Mutating a minibinder against universal stress protein Rv2026c/MT2085

The starting design is a 63-residue minibinder that lays its first strand alongside a strand of its target, the Micrococcaceae universal stress protein Rv2026c/MT2085. All structures and binding effects here are computed, not measured.

Target sequence: MQNTDAYTVVAGVDGSPQSHEALAWAAEEARIRGGRLVAVTAWELPILTTGGYETVSMDREAFASVAAGLLDSALQTLTRGDVPIQTVVSHGSPAKVIIEAAKDADLVVVGSRGLGGFTGLLLGSVSANLVHHCPCTVVVVRPAR

Starting binder: LPPPRPNITITVDADGNPDRVDVTYSGVETEEERRALERKGERELAALRRLQRIYAARKRAAQ

Structure prediction before any mutation:
């Protein structure tokens, strides 16, 4: 019953500096709570439009490998401690992947890119979906100025 | 995506200080649910502020 008894923090990682700040905050919160961290990265196959037709890249392994690399790089930026860390790399939209991981979590942590204006295409839509659909408390970490 | 649901969102600043709590009441149907959500938000904000004071003290000591 390991995950039902431990305080669990989920952090969304997309390779941005803001997600690295959110990951660091999440790791320290989990450590001080005596809990664990679940670091989550989503990947999707791009939809390419050529001549008015949509195509989907079928190189799933390459996209998954890139996502895994982003997650590993983000984890290497953390100060080491006695925090158990689980990694999740999943196919799907970032919001869907994070919400699924959060079903057994106490806290979800994501980065923000200011007020969402310039970065709102990706981070704004992920934050908005988490605010309205996530099953646990969401922490949004604002960027440094 | 699942239907909208009630939730607590806490915003922390660049130093990690909790500085805003937003409560989303979508799907709240009773006054008991509303009060429970607000109490949860108050407890979580207080806990994060306490832990942030620990973080801040640790960061200063490490400098």
């Amino acid at each position: 019953m390991q995950n039902t008894d431990a305080y669990t923090v989920v952090a969304g990682v997309d390779g941005s500096p803001q997600s690295h700040e959110a990951l660091a905050w999440a790791a320290e919160e989990a450590r001080i709570r005596g809990g664990r961290l679940v670091a989550v990265t989503a990947w999707e196959l791009p939809i390419l439009t050529t001549g008015g037709y949509e195509t989907v890249s079928m190189d799933r392994e390459a996209f998954a490998s890139v996502a895994a690399g982003l997650l590993d790089s983000a984890l290497q930026t953390l100060t080491r401690g006695d925090v158990p860390i689980q990694t999740v790399v999943s196919h799907g939209s970032p919001a869907k992947v994070i919400i699924e991981a959060a079903k057994d979590a106490d806290l979800v942590v994501v980065g923000s890119r200011g007020l969402g204006g310039f970065t709102g295409l990706l981070l704004g839509s992920v934050s908005a979906n988490l605010v309205h659909h996530c099953p646990c408390t969401v922490v949004v970490v604002r960027p440094a100025r | 995506l699942p239907p909208p649901r009630p939730n607590i969102t806490i915003t922390v600043d660049a130093d990690g200080n909790p500085d805003r709590v937003d409560v989303t009441y979508s799907g709240v149907e009773t006054e008991e649910e509303r009060r429970a959500l607000e109490r949860k938000g108050e407890r979580e904000l207080a806990a994060l502020r306490r832990l942030q004071r620990i973080y801040a003290a640790r960061k200063r000591a490490a400098q």

Binder Ile8, Ile10 and Val12 form backbone hydrogen bonds along target Val138, Val140 and Arg142. The binder's opening loop rests around target His133, while its helix crosses target Trp25, Glu29, Ile32 and Arg33. Each candidate carries mutations in the binder and is compared with the template, the best design so far.

What does I10T/V12M do?

Result: The predicted effect is strongly negative. Both original residues pair with the target strand, and Val12 also nestles against target Trp25, Val139 and Val141. The candidate has no reliable placement. Added polarity at 10 or length at 12 could be responsible.

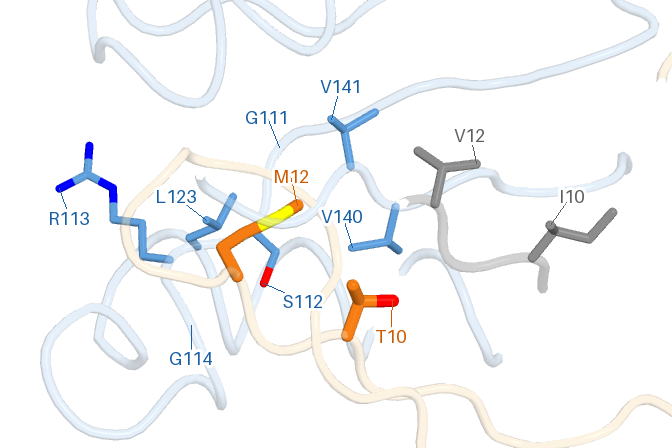
I10T/V12M overlaid on the template's pose near target Val140 and Val141, with old side chains gray, new ones orange and target residues blue. The close-ups each come from a single predicted structure, whose polar contacts are dashed; only those that persist from model to model count as bonds in the text.

How does I8E/E44D fare?

Result: Its predicted effect is negative. Binder Ile8 and Glu44 both lie against target Thr137, with Glu44 hydrogen-bonding to it. The candidate's pose is uncertain; perhaps aspartate is too short, or two acids near one threonine repel.

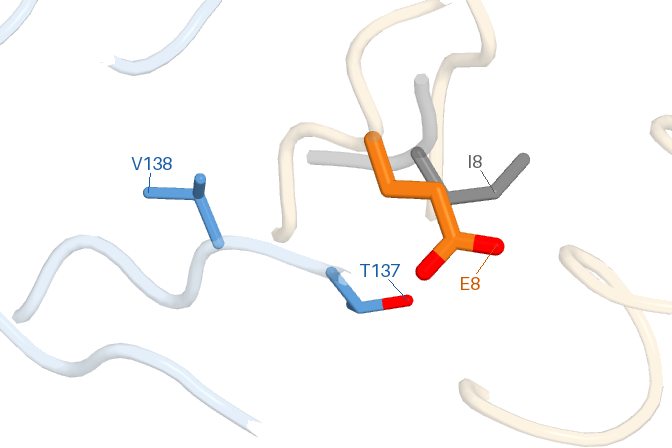
I8E overlaid on the template's pose beside target Thr137 and Val138.

What follows from S26D?

Result: The predicted effect is positive, and this becomes the template. Binder loop residue Ser26 has no lasting partner, whereas aspartate hydrogen-bonds to target His132, probably because its carboxylate is a good acceptor. Binder Thr24 also gains a bond to the backbone of target Val131, although binder Arg58 loses its salt bridge.

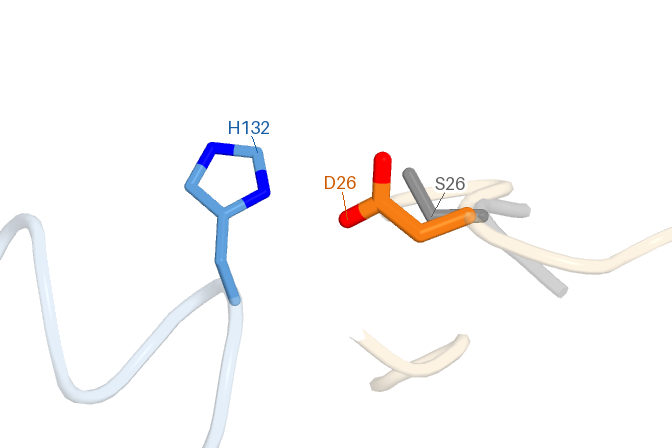
S26D beside target His132.

How does E44Y compare?

Result: A large negative effect is predicted. With tyrosine replacing the helix glutamate that bonds to target Thr137, the binder cannot be placed reliably. The ring is plausibly too bulky and a poor substitute for the carboxylate.

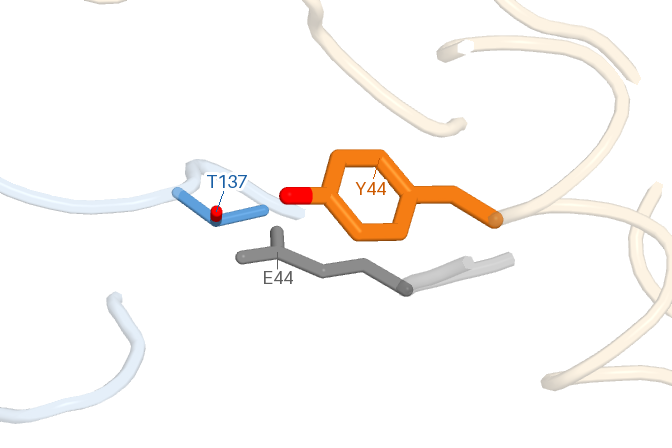
E44Y beside target Thr137.

What happens with D26Y?

Result: The predicted effect is negative. Tyrosine finds no stable contact, and the hydrogen bonds to target His132 and, from binder Thr24, to target Val131 disappear. This suggests that the loop benefits from a compact, charged acceptor.

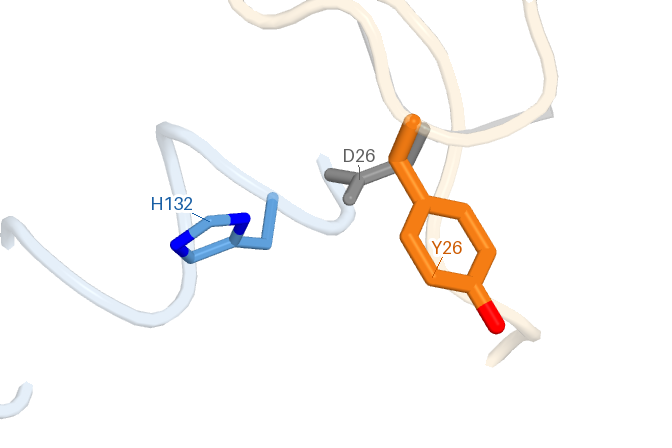
D26Y beside target His132.

What does L1I/I10V/L51H/Y55G do?

Result: The predicted effect is neutral, so the template stays. Binder Val10 preserves the strand pairing, Ile1 still meets target His133, and His51 adds a hydrogen bond to target Arg33. Gly55 gives up most of the binder tyrosine's contact with target Glu28 and Ile32. Gains and losses may cancel, or these contacts may matter little.

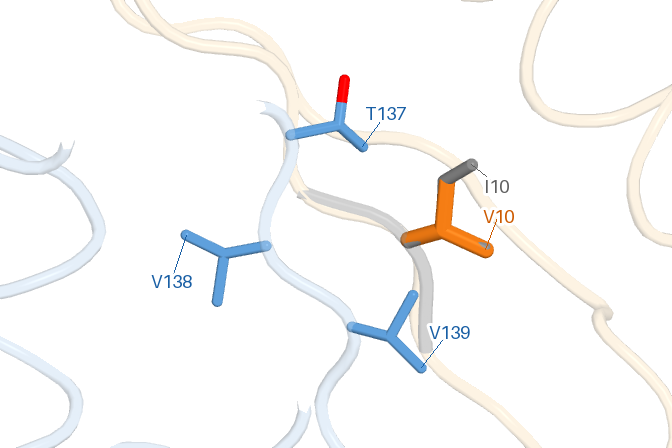
I10V near target Thr137, Val138 and Val139.

How does P2S/I10L fare?

Result: The prediction is strongly negative. In the template, Pro2 touches target Ile99 and Ile10 touches target Thr137; the candidate has no dependable pose. Serine may loosen the loop, or leucine may suit the strand less than beta-branched isoleucine does.

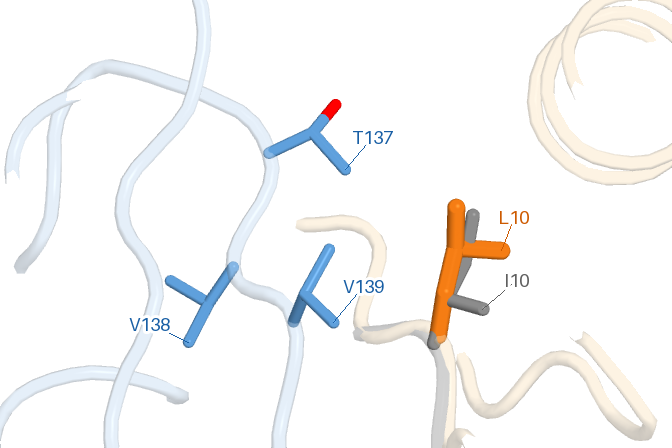
I10L near target Thr137, Val138 and Val139.

What comes of T9L/A14T/G16V/E44P?

Result: The predicted effect is strongly negative. The original residues contact target Val131, Ala144, Trp25 and Thr137, respectively, and no trustworthy pose remains. Binder Pro44 is a reasonable suspect, since proline disrupts helices and lacks the carboxylate, but no mutation is isolated here.

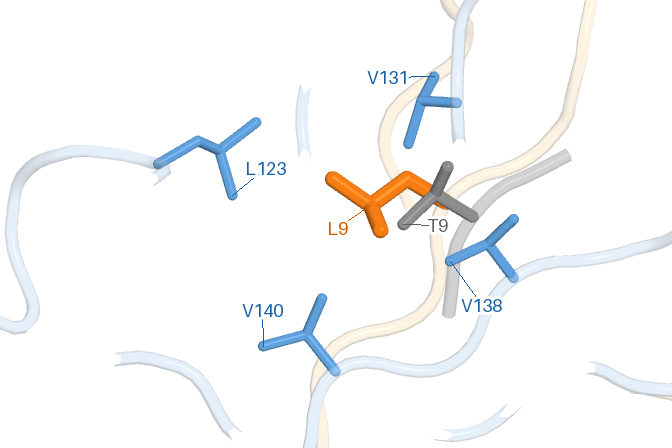
T9L among target Leu123, Val131, Val138 and Val140.

How does L48E/L51I compare?

Result: A strongly negative effect is predicted. Binder helix residue Leu48 covers target Trp25 and Glu29. Glutamate instead forms a salt bridge with target Arg33 but sits near the like-charged Glu29, while binder Ile51 retains only target Ile32. Repulsion and lost nonpolar contact probably outweigh the new bridge.

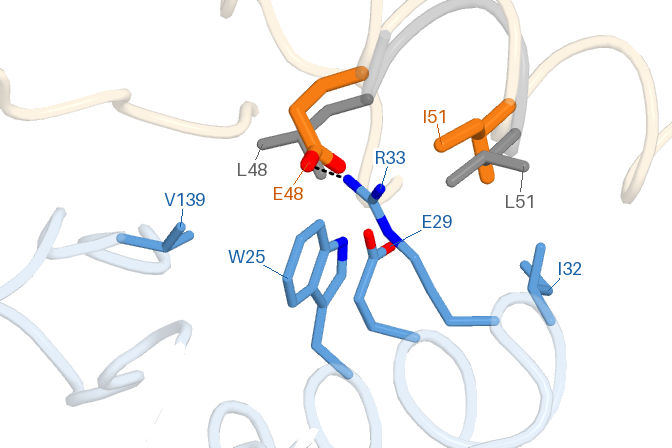
L48E/L51I near target Trp25, Glu29, Ile32 and Arg33.

What happens with R5L/R58M?

Result: Essentially no change is predicted, and the template is kept. Binder Leu5 preserves the backbone bond to target His132 and the contact with Pro135, so arginine seems dispensable there. Binder Arg58 only grazes target Ile32, leaving methionine little to lose.

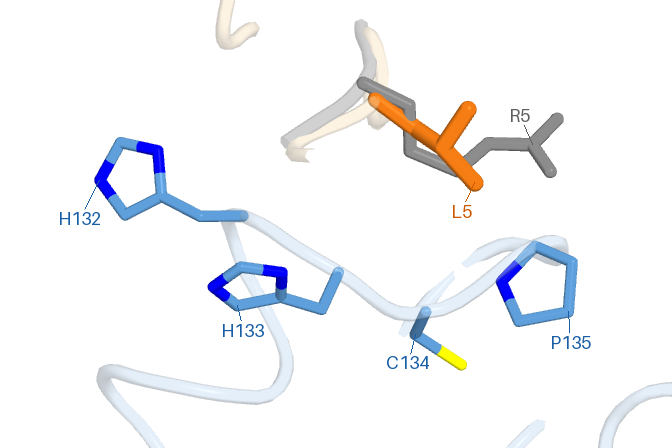
R5L along target His132 to Pro135.

What does A47E/L51N do?

Result: Its predicted effect is positive, and both mutations enter the template. Binder Leu51 leans on target Ile32 and Arg33; asparagine keeps Ile32 and hydrogen-bonds to target Glu29. Binder Glu47 just reaches Arg33, where alanine had no partner. Polar side chains may better suit this charged patch, though the credit cannot be divided.

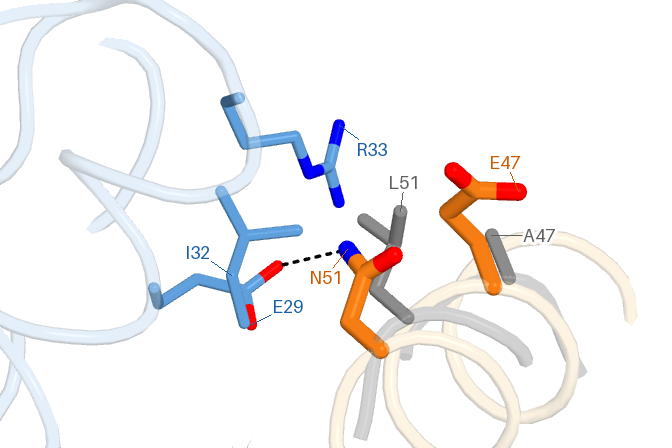
A47E/L51N facing target Glu29, Ile32 and Arg33.

What follows from N51D?

Result: The predicted effect is neutral, so the binder keeps Asn51. Aspartate gains a salt bridge to target Arg33 but exchanges the hydrogen bond with target Glu29 for a close approach of like charges. The two apparently offset each other.

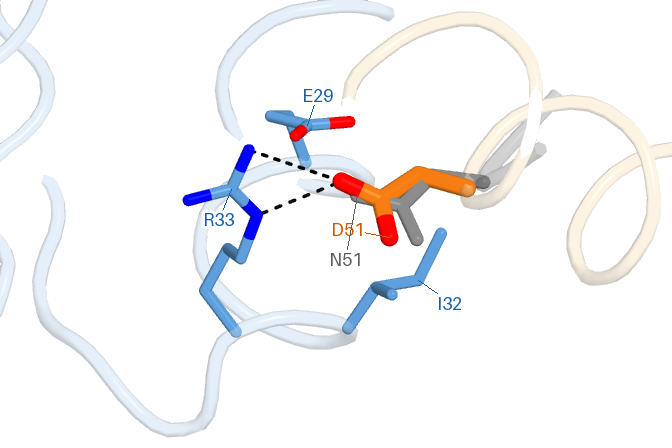
N51D facing target Glu29, Ile32 and Arg33.

How does P4K/R5K/I8E/R58F fare?

Result: The predicted effect is large and negative. Binder Lys4 still contacts target His133, and binder Glu8 keeps its strand pairing while bonding to target Thr137. However, binder Lys5 loses the backbone bond to target His132, and Phe58 cannot form this template's salt bridge to target Glu28. Removing proline may also slacken the loop.

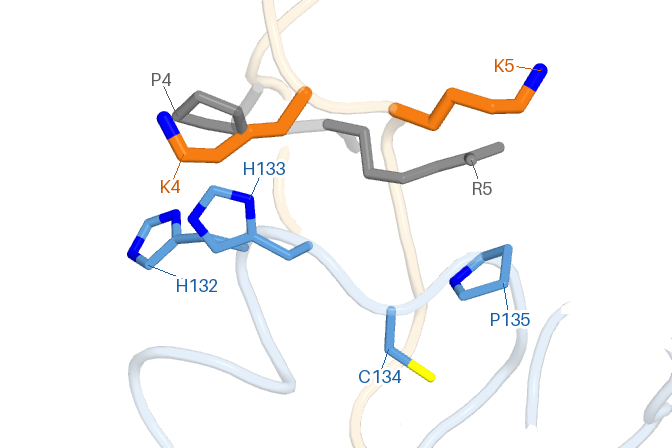
P4K/R5K along target His132 to Pro135.

What comes of T9L/D22T?

Result: A positive effect is predicted, making this the template. Binder Thr9 contacts only target Val131, whereas leucine also reaches Leu123, Val138 and Val140. Position 22, on the binder's second strand, has no consistent target contact before or after, so filling this hydrophobic patch is the likelier cause. The earlier loss involving T9L probably came from its companions.

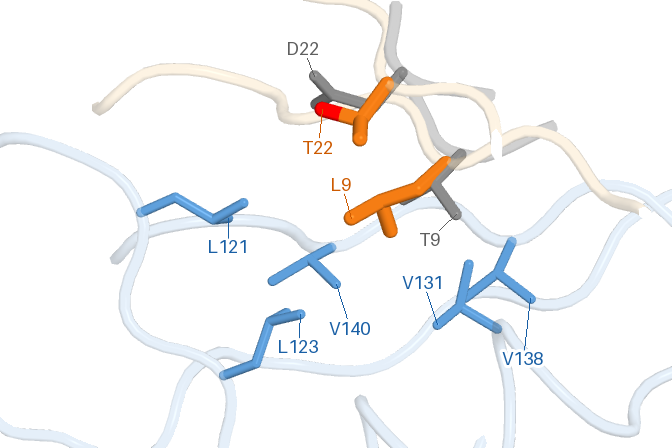
T9L/D22T with target Leu123, Val131, Val138 and Val140.

How does R5F/G16F compare?

Result: The predicted effect is negative. Binder Phe5 lies along target His133 to Pro135, and binder Phe16 meets target Trp25 and Glu28, but the backbone bonds to target His132 and Trp25 vanish. The rings may push both loops out of bonding position.

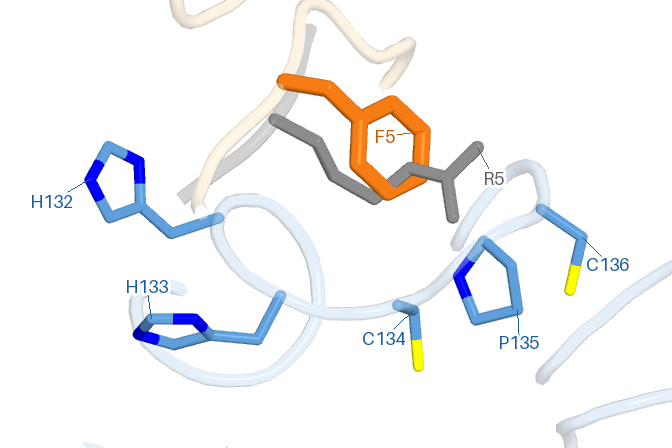
R5F along target His132 to Cys136.

What does D13N do?

Result: Its predicted effect is strongly negative. Both aspartate and asparagine in this binder loop merely brush target Arg142. Elsewhere, binder Leu9 loses target Val140 and binder Glu47 loses a salt bridge to target Arg33, but other contacts form. These shifts do not clearly explain so large a drop.

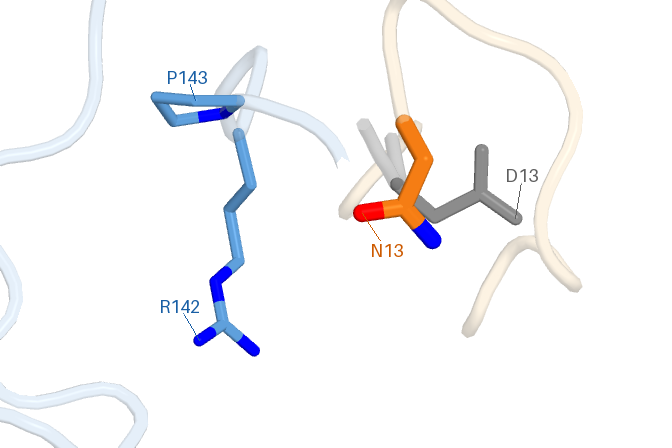
D13N near target Arg142 and Pro143.

What happens with P18A?

Result: A large negative effect is predicted. Binder Pro18 only skims target Trp25, yet with alanine the backbone bond from binder Gly16 to that tryptophan is lost, despite gains along the strand. Proline may act indirectly, holding the loop in shape.

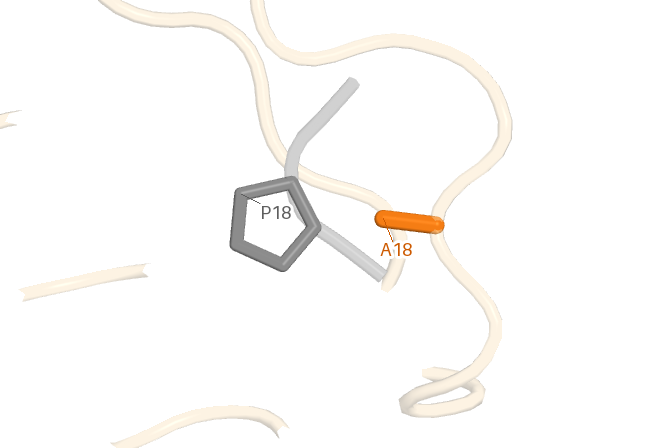
P18A with the old binder overlaid on the new pose, and no target residue near enough to draw.

How does T11E/D13N/R20K/V23P fare?

Result: The predicted effect is positive, and all these mutations are kept. Binder Glu11 and Asn13 remain marginal contacts of target Val140 and Arg142, and binder Lys20 and Pro23 have no lasting partners. Binder Ile10 regains target Thr137, but the contacts scarcely explain the gain. D13N, costly alone, evidently depends on its context.

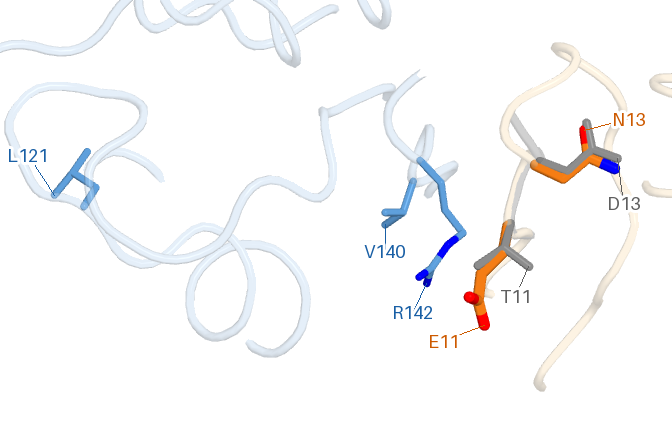
T11E/D13N near target Leu121, Val140 and Arg142.

This last candidate is the best overall, and its predicted binding is far better than the starting design's. It carries T9L/T11E/D13N/R20K/D22T/V23P/S26D/A47E/L51N.

Final binder: LPPPRPNILIEVNADGNPDKVTPTYDGVETEEERRALERKGERELAELRRNQRIYAARKRAAQ

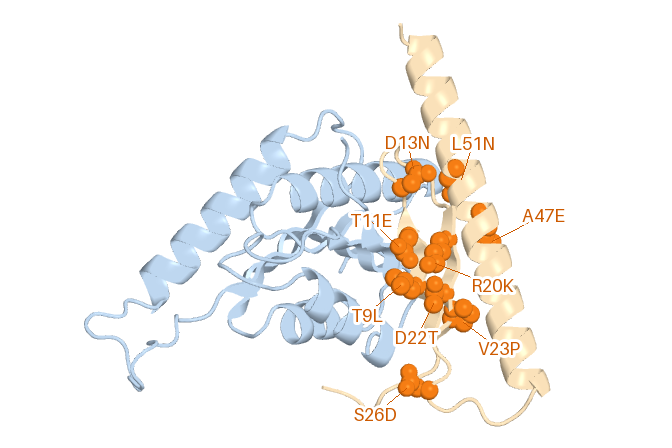
The final complex, with the target pale blue, the binder pale orange and side chains changed from the start as orange spheres.

The predictions favor a binder strand paired with target Val138 to Arg142, carrying nonpolar, beta-branched residues at 8, 10 and 12 and leucine at 9 for the patch around target Val131. Nearby, binder Asn7 bonds to the target backbone, Asp26 to target His132 and Glu44 to target Thr137. On the helix, they favor leucine at 48 against target Trp25, glutamate at 47 near target Arg33, and a small polar residue at 51.

They also favor keeping binder Pro2, Pro4, Gly16 and Pro18, probably for loop shape, though only Pro18 is tested alone. Positions 1, 55 and 58 appear more forgiving. The changes to avoid are tyrosine at 26 or 44, D13N by itself and, judging from combined mutations, acids at 8 or 48 and bulky loop residues that cost backbone hydrogen bonds.